The target is a YCII-related domain-containing protein.

Target sequence: MTQYLLSVNQPDGPPPPSVDLGKVMRDVNVVIAEMKASGAWVFNGGLHPASTATVLRLQAGDVLITDGPYAEGKEHVGGLCIINAPDLDAALEWGRKLARAISLPIEVRPFQEEAED

Starting minibinder sequence: SAIAKHPRQTRRDHANVARMIIRQLRSLPPLPAILRHYIQMLAAMIEFLGAPPELREKAKRLEEAVEKKADRELQKEIIRVAEEFLRQIEAAD

Modelled complex:
């Protein structure tokens, strides 16, 4: 079993008015409930807009603090889920279910094993 | 209103999201980005269900207002619009 990060990437700004947000939220919750029932679920959460982020950087011996997201661009991570899966193919099946529910790109990335001393 | 023309499940789904918005706004500080996010979500839902013009105009004014000044009074106004939207959804049943 390996842990995988599933992240939702979304445009900055409002959803189009044609989007049935109620159904999107319900369909996502169904996928989360399926993850929990199968024992794959570890954690999930929605994030506030990227404009609420803060970046800390070491520069010339000092830690500098700047407002805004690290990544420049018009799309940012808006939510995430952490799962256990036996392999990448199993994790991608969960990613497919989420992509169908939310109609936004889902990035699937494996967690590293902790290094031994 | 056009709200009643939507399926019952669609109306229930949007009522659930409106309740979540109210809970979030009551528990969060009135930061500009947070208020903008929730008023934009609310305005999109109001448009999707075809809520009455009065409510749509209120949401649009609050979207504009958040760009000028985000404070606790604006946060309360957004909550009131969400509560009115929820009442209209429930009245359509």
């Amino acid at each position: 079993m390996t842990q995988y990060l599933l992240s939702v990437n979304q445009p900055d700004g409002p959803p189009p008015p044609s989007v049935d947000l109620g159904k999107v939220m319900r369909d996502v919750n169904v996928v989360i409930a399926e993850m929990k029932a199968s024992g794959a679920w570890v954690f999930n959460g929605g994030l506030h807009p990227a404009s609420t982020a803060t970046v800390l950087r070491l520069q010339a011996g000092d830690v500098l603090i700047t407002d805004g997201p690290y990544a420049e661009g018009k799309e940012h991570v808006g939510g995430l889920c952490i799962i256990n899966a036996p392999d990448l193919d199993a994790a991608l099946e969960w990613g497919r279910k989420l992509a169908r529910a939310i109609s936004l790109p889902i990035e699937v990335r494996p967690f590293q094993e902790e290094a031994e001393d | 209103s056009a709200i009643a023309k939507h399926p019952r499940q669609t109306r229930r789904d949007h009522a659930n999201v409106a309740r979540m918005i109210i809970r979030q706004l009551r528990s969060l500080p009135p930061l500009p980005a947070i208020l903008r996010h929730y008023i934009q979500m609310l305005a999109a839902m109001i448009e999707f269900l075809g809520a009455p013009p009065e409510l749509r105009e209120k949401a649009k004014r609050l979207e504009e207002a958040v760009e000028k000044k985000a404070d606790r009074e604006l946060q309360k106004e957004i909550i009131r619009v969400a509560e009115e939207f929820l009442r209209q959804i429930e009245a359509a049943d």

None of these binders has been made or tested, and all structures and binding effects are computed predictions.

## Positions 31 and 37

What do Leu31→Arg, in a binder loop, and His37→Tyr, in its second helix, do together?

Prediction: The design is a better predicted binder and becomes the parent sequence. Leu31 has no lasting contact with the target, whereas Arg31 reaches the target's Thr52. Tyr37 lies against the target's Pro49, as histidine did, and its larger aromatic face may suit the proline ring. The binder's His14 loses touch with the target's Asp20. Either change could account for the gain.

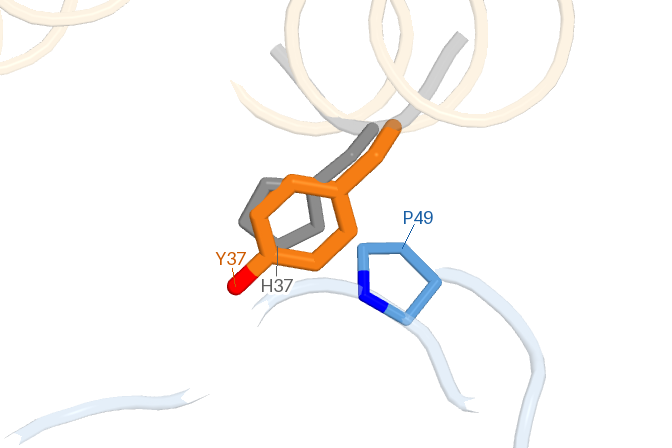
His37→Tyr beside the target's Pro49, with the old side chain gray, the new one orange and target residues blue. Throughout, dashed lines are the polar contacts of just the one model drawn; a bond that most other predictions lack is treated as absent in the text.

## Positions 13 and 34

How does the binder respond to Asp13→Glu in its first helix and Ile34→Thr in its second?

Prediction: The pair is computed to be strongly unfavorable, and the parent sequence stays. No reliable bound structure emerges. In the parent, Asp13 sits against the target's Gly22 and forms a salt bridge with its Arg26, while Ile34 touches its Thr52. Glutamate keeps the charge but may be too long, and threonine offers less nonpolar surface.

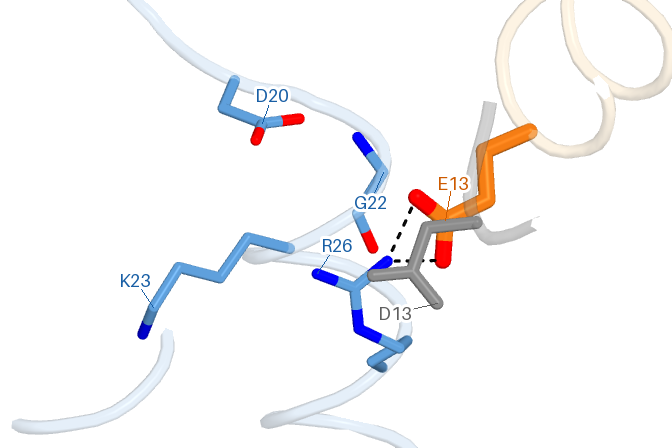
Asp13→Glu with the target's Asp20, Gly22, Lys23 and Arg26.

## Positions 9, 13 and 31

What follows from the binder changes Gln9→Arg, Asp13→Gln and Arg31→Asn?

Prediction: This is a much poorer predicted binder, and it is set aside. Its position on the target is uncertain. The parent's Gln9 and Asp13 both meet the target's Arg26, so removing the acid and adding a positive charge could turn attraction into repulsion. Asn31 may also fall short of the target's Thr52.

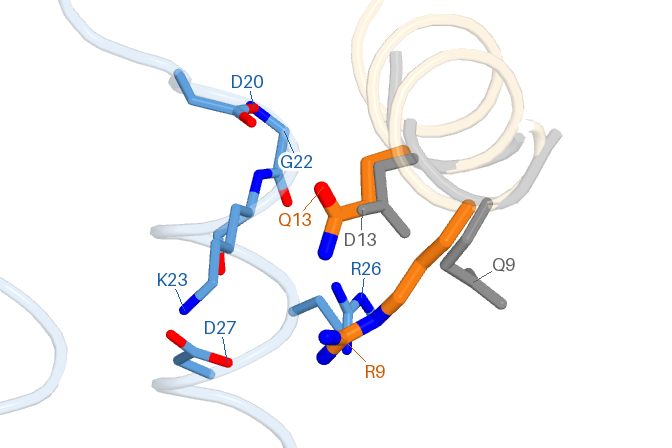
Asp13→Gln and Gln9→Arg laid onto the earlier design's pose, near the target's Gly22, Lys23 and Arg26.

## Positions 37, 38 and 48

What happens to the binder's second helix with Tyr37→Gly, Tyr38→Lys and Phe48→Arg?

Prediction: The combination is computed to be highly unfavorable and is dropped. The complex cannot be modelled with confidence. In the parent, Tyr37 covers the target's Pro49, Tyr38 its His48, and Phe48 its loop from Ser18 to Asp20. All these aromatic rings disappear at once, and glycine may also loosen the helix.

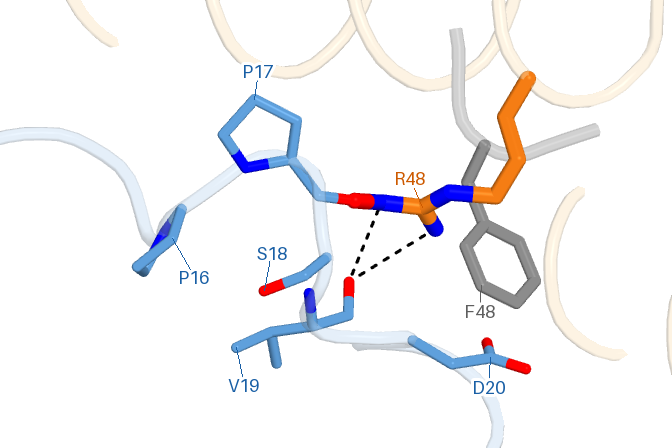
Phe48→Arg beside the target's loop from Pro16 to Asp20.

## Positions 14, 37 and 73

How does the binder fare with His14→Asn, Tyr37→Lys and Glu73→Lys?

Prediction: It is a far poorer predicted binder, so the parent sequence stands. No dependable binding arrangement is found. The parent's His14 touches the target's Gly22, while Glu73, in the fourth helix, has no regular partner on the target. Replacing the ring against the target's Pro49 with a flexible, charged lysine is a plausible cause, though this design cannot separate the changes.

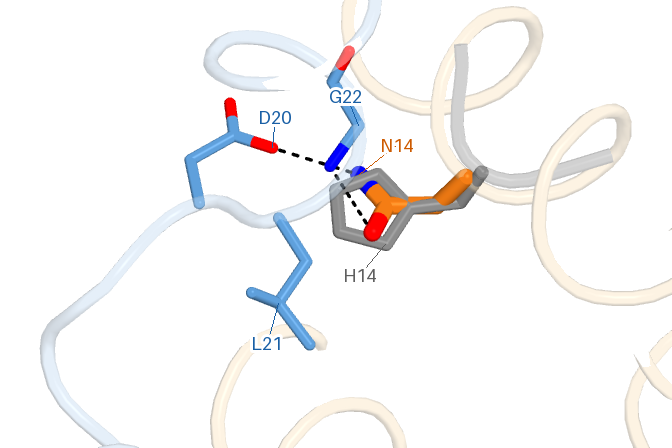
His14→Asn with the target's Asp20, Leu21 and Gly22.

## Position 17

What is the effect of Val17→Leu in the binder's first helix?

Prediction: The change is computed to be roughly neutral and is not kept. Valine touches the target's Met25, and the longer leucine reaches its Leu21 as well, a reasonable match of nonpolar side chains. Elsewhere, the binder's Tyr38 comes away from the target's His48, which may offset the added contact.

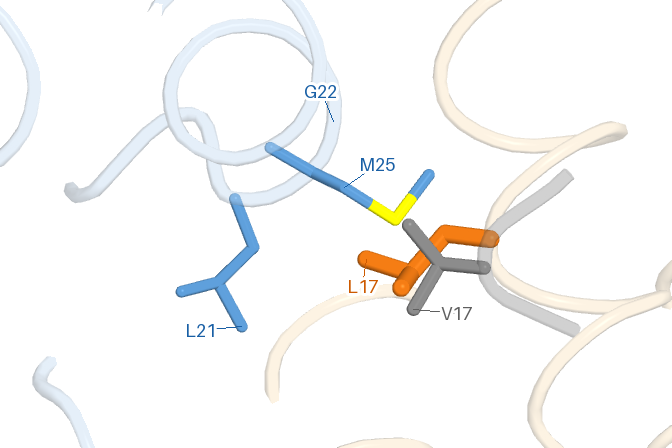
Val17→Leu with the target's Leu21, Gly22 and Met25.

## Positions 13 and 48

What comes of pairing Asp13→Gln with Phe48→Ala in the binder?

Prediction: A much poorer predicted binder results, and neither change is retained. The design has no trustworthy placement on the target. Neutral glutamine cannot reproduce the salt bridge to the target's Arg26, and alanine is probably too small to cover its Ser18, Val19 and Asp20.

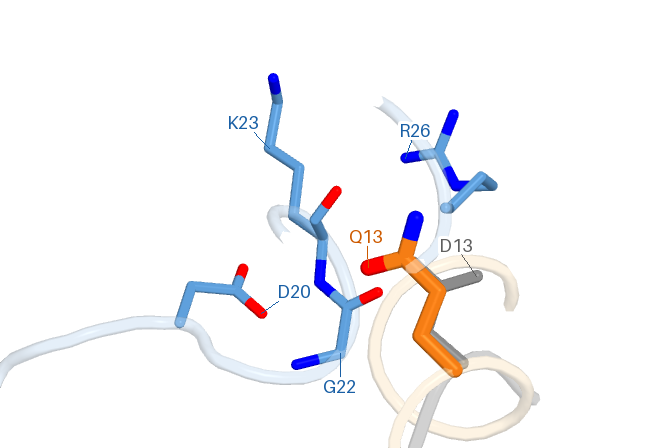
Asp13→Gln laid onto the earlier design's pose, near the target's Asp20, Gly22, Lys23 and Arg26.

## Positions 24 and 48

How do Gln24→Met, in the binder's first helix, and Phe48→Leu, in its second, affect binding?

Prediction: They are computed to be strongly unfavorable and are discarded. Met24 only grazes the target's His48, as glutamine did. Leu48 keeps the target's Asp20 but loses Ser18 and Val19, and the neighboring binder residue Glu47 leaves the target's Pro17. The pattern suggests that this loop needs a broad, flat ring, which nonpolar character alone does not replace.

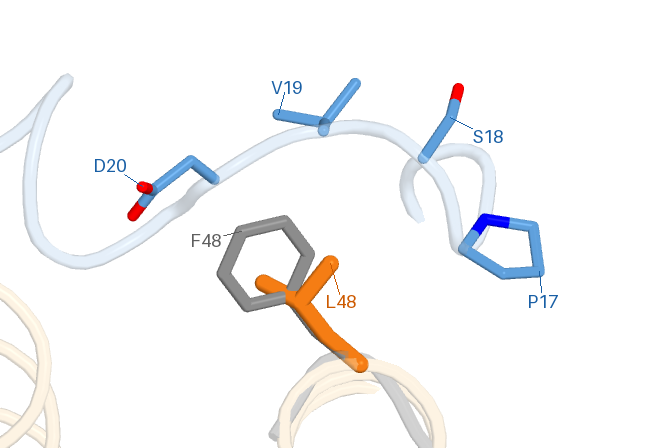
Phe48→Leu with the target's Pro17, Ser18, Val19 and Asp20.

## Positions 10, 40 and 47

What do the binder changes Thr10→Arg, Gln40→Ile and Glu47→Val bring?

Prediction: The design is a far poorer predicted binder and goes no further. How it would sit on the target is unresolved. In the parent, Thr10 brushes the target's Asp20, while Gln40 and Glu47 rest on its Pro14 and Pro17. Isoleucine and valine branch close to the backbone, so they may reach these prolines less easily and suit the helix less well.

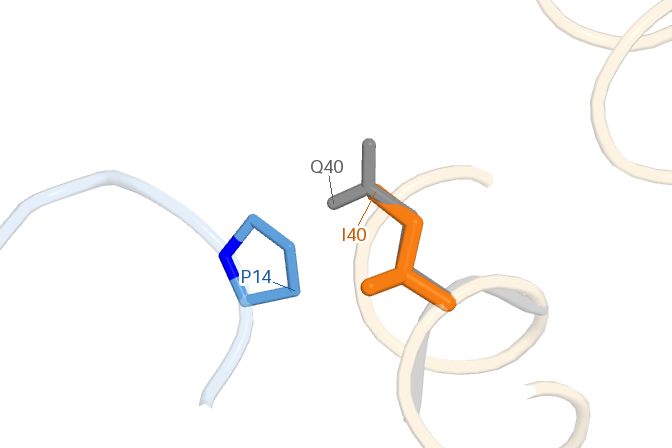
Gln40→Ile laid onto the earlier design's pose, beside the target's Pro14.

## Positions 9, 14 and 31

What if the binder carries Gln9→Ser, His14→Arg and Arg31→Leu?

Prediction: The set is computed to be very unfavorable, leaving the parent sequence in place. No convincing complex forms. Serine may be too short to reach the target's Arg26 as Gln9 does, and arginine may crowd the spot where His14 meets the target's Gly22. Leu31 restores a residue that made no consistent target contact in the starting design.

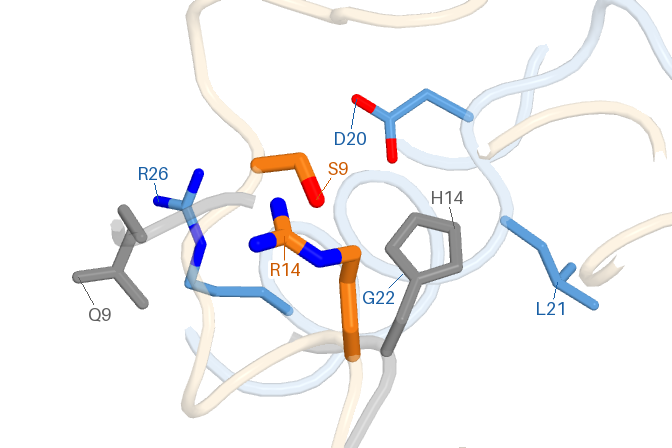
Gln9→Ser and His14→Arg laid onto the earlier design's pose, with the target's Asp20, Leu21, Gly22 and Arg26.

## Position 38

What does Tyr38→Val do in the binder's second helix?

Prediction: The design is about equal to the parent as a predicted binder, and tyrosine stays. Valine gives up the contact with the target's His48, but the binder's Ile34 picks it up, and its Phe48 gains the target's Pro17. These adjustments may compensate for the missing ring.

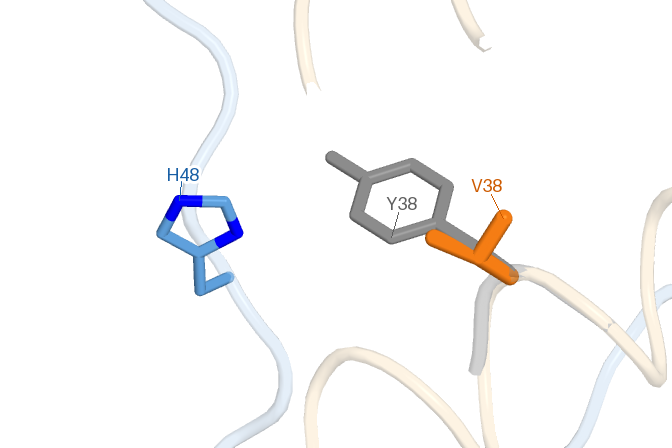
Tyr38→Val beside the target's His48.

## Position 28

How does Leu28→Val, in the loop after the binder's first helix, turn out?

Prediction: The change is computed to be favorable, and this design is the new parent sequence. Leucine and valine both make only glancing contact with the target's His48, so the contacts do not explain the improvement.

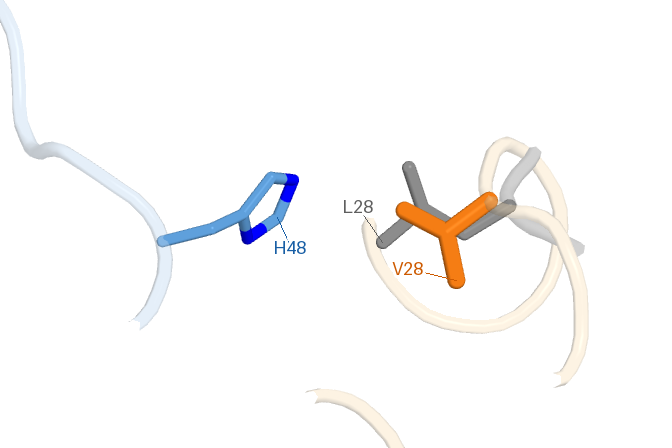
Leu28→Val beside the target's His48.

## Positions 9 and 44

What results from Gln9→Met and Ala44→Glu in the binder?

Prediction: This is a much poorer predicted binder and is not pursued. Its bound position cannot be pinned down. The parent's small Ala44 lightly touches the target's Pro15 and Pro17, where a larger, charged glutamate may fit badly. Methionine also removes the polar amide that lies beside the target's Arg26.

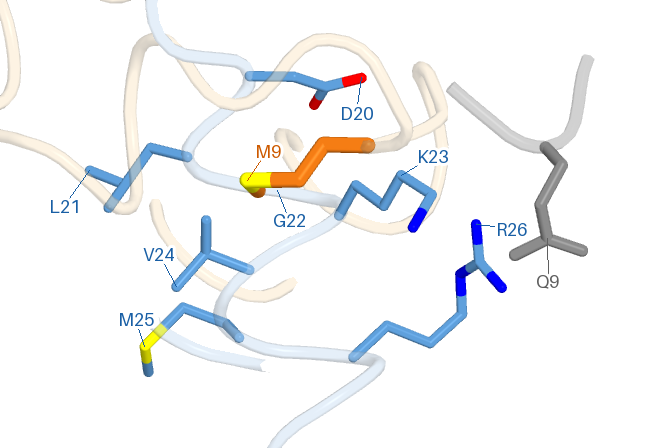
Gln9→Met laid onto the earlier design's pose, with the target's Asp20 through Arg26.

## Positions 14, 16 and 34

What happens with His14→Asn and Asn16→Glu in the binder's first helix and Ile34→Leu in its second?

Prediction: Together they are computed to be favorable, and all are carried into the parent sequence. Where histidine simply touched the target's Gly22, Asn14 hydrogen-bonds to that residue's backbone and to Asp20, as suits a small amide that can both donate and accept. Glu16 reaches the target's Met25, whereas Asn16 had no stable contact. Leu34 keeps the target's Thr52 and adds its His48.

The binder's Phe48 also gains the target's Pro17, while Arg31 loses a hydrogen bond to the backbone of the target's Thr52. No single change can take the credit. Asn14 also appeared with Lys37 and Lys73, so that earlier setback may have come from those companions.

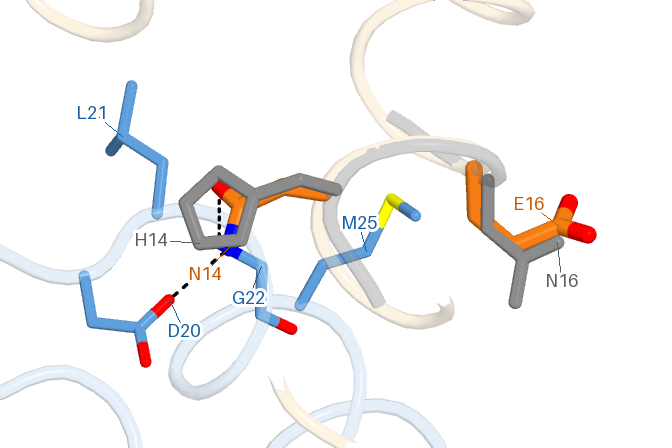
His14→Asn and Asn16→Glu with the target's Asp20, Leu21, Gly22 and Met25.

## Position 48

What does the binder change Phe48→Arg do on its own?

Prediction: It yields a far poorer predicted binder, and phenylalanine is retained. Arginine forms a salt bridge with the target's Asp20 but abandons Pro17, Ser18 and Val19. The binder's Asn14 loses its hydrogen bonds, and its Met45 leaves the target's Leu21. New contacts from the binder's Met20, Val28 and Tyr37 do not compensate. The ring appears to seat this part of the interface in a way that a charge pair cannot.

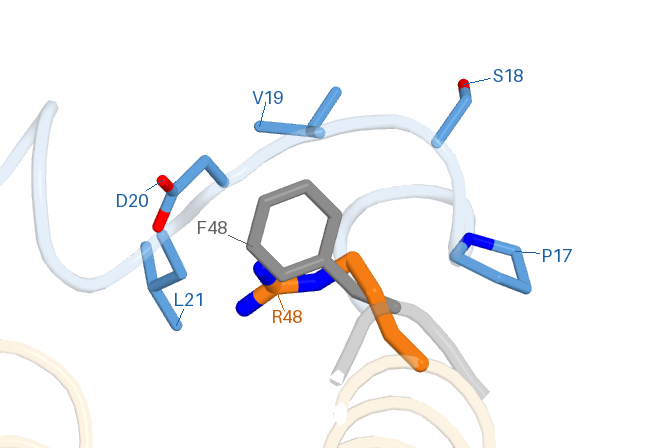
Phe48→Arg with the target's Pro17 through Leu21.

## Positions 41 and 48

How do Met41→Leu and Phe48→Leu play out in the binder's second helix?

Prediction: The pair is computed to be highly unfavorable and is left behind. Leu41 keeps the target's Leu21 and adds Pro14 and Pro15, and the binder's Tyr37 and Ala44 also gain contacts along that loop. Yet Leu48 again holds only the target's Asp20. The binder's Asn14 loses its bond to the target's Gly22, and Met45 parts from the target's Leu21. The resemblance to Phe48→Arg points toward the missing ring.

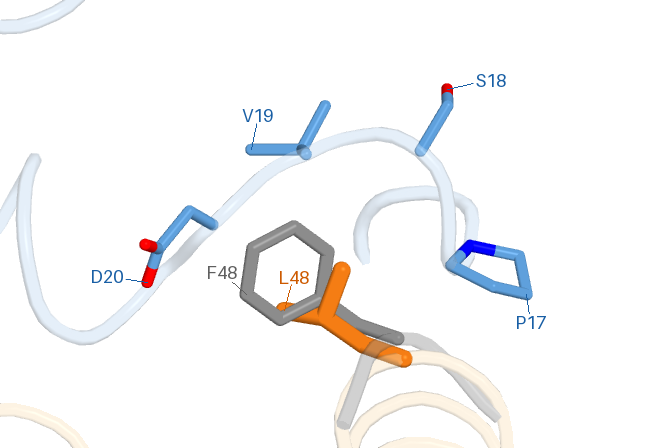
Phe48→Leu with the target's Pro17 through Asp20.

## Positions 31 and 37

What is the result of Arg31→His with Tyr37→Thr in the binder?

Prediction: The design is a poorer predicted binder, and the parent sequence is unchanged. His31 rests on the target's Thr52, which Arg31 now only skims, and Thr37 still meets the target's Pro49. However, the binder's Tyr38 loses both its packing and its hydrogen bond with the target's His48. Threonine may cover the proline less fully, but either change could be responsible.

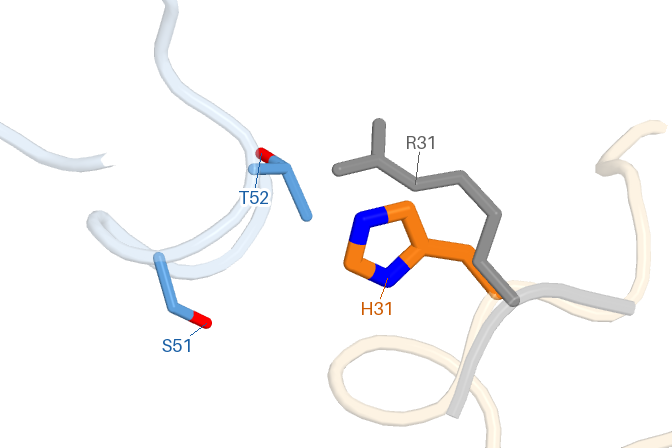
Arg31→His with the target's Ser51 and Thr52.

## Positions 31, 37 and 48

Where do Arg31→Glu, Tyr37→Phe and Phe48→Gln leave the binder?

Prediction: The changes are computed to be very unfavorable and are not adopted. No bound arrangement is well supported. Phe37 preserves a ring for the target's Pro49, and Glu31 reverses a charge near its Ser51 and Thr52. Given the other replacements at position 48, glutamine is the likeliest cause, since it has no ring to lay along the target's loop.

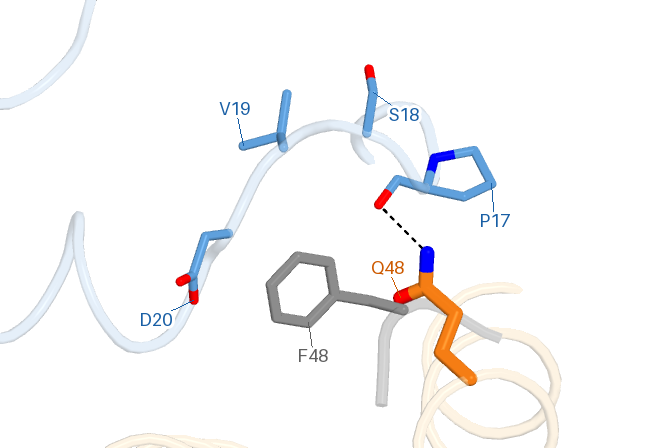
Phe48→Gln with the target's Pro17, Ser18, Val19 and Asp20.

## Positions 32, 47 and 48

What do Pro32→Lys, Glu47→Asp and Phe48→Arg do in the binder's second helix?

Prediction: They make a much poorer predicted binder, and the parent sequence is kept. Position 32 has no persistent target contact either way, and the shorter Asp47 loses the target's Pro17. Arg48 forms a salt bridge with the target's Asp20 and hydrogen-bonds to the backbone of its Pro17 and Ser18, while the binder's Val28 and Tyr37 gain contacts. Still, Asn14 loses its hydrogen bonds and Met45 its contact with the target's Leu21, just as with Phe48→Arg alone.

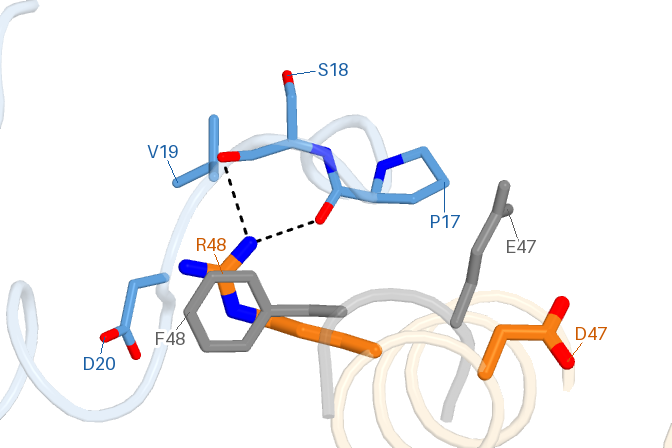
Phe48→Arg and Glu47→Asp with the target's Pro17 through Asp20.

## What the predictions favor

The best design carries His14→Asn, Asn16→Glu, Leu28→Val, Leu31→Arg, Ile34→Leu and His37→Tyr. It is a far better predicted binder than the starting design, with a confidently modelled interface.

Final sequence: SAIAKHPRQTRRDNAEVARMIIRQLRSVPPRPALLRYYIQMLAAMIEFLGAPPELREKAKRLEEAVEKKADRELQKEIIRVAEEFLRQIEAAD

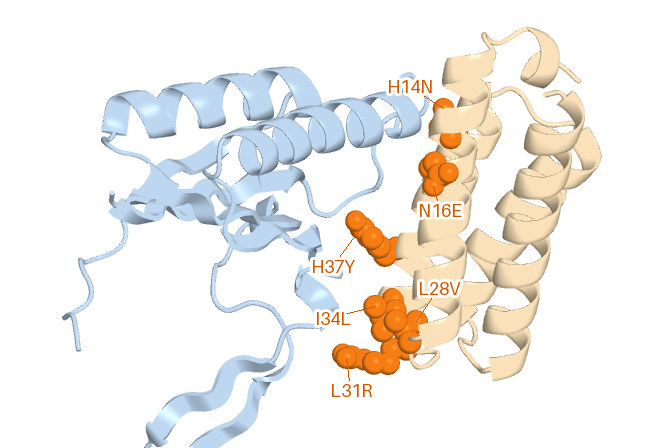
The whole final complex, with the target pale blue, the binder pale orange and side chains that differ from the start as orange spheres.

The predictions most clearly favor phenylalanine at binder position 48, spread across the target's Pro17 to Asp20. Every design that replaces it is a much poorer predicted binder, even when a salt bridge forms. Along the same binder helix, Gln40 and Glu47 supply long side chains for the target's prolines, and Met41 and Met45 offer nonpolar surface to its Leu21.

On the binder's first helix, the favored set is Gln9 and the short, acidic Asp13 against the target's Arg26, the amide of Asn14 bonding to its Asp20 and Gly22, and Glu16 with a nonpolar residue at 17 against its Met25. Around the target's His48 to Thr52, the predictions favor binder Tyr37 on the proline, Leu34 beside it and Val28 in the nearby loop. Position 38 tolerates valine as well as tyrosine.

Above all, the predictions argue against losing the ring at binder position 48. More tentatively, since these changes come only in combination, they discourage altering Gln9 or Asp13, placing a small or charged residue at 37, and putting a larger, charged side chain at 44.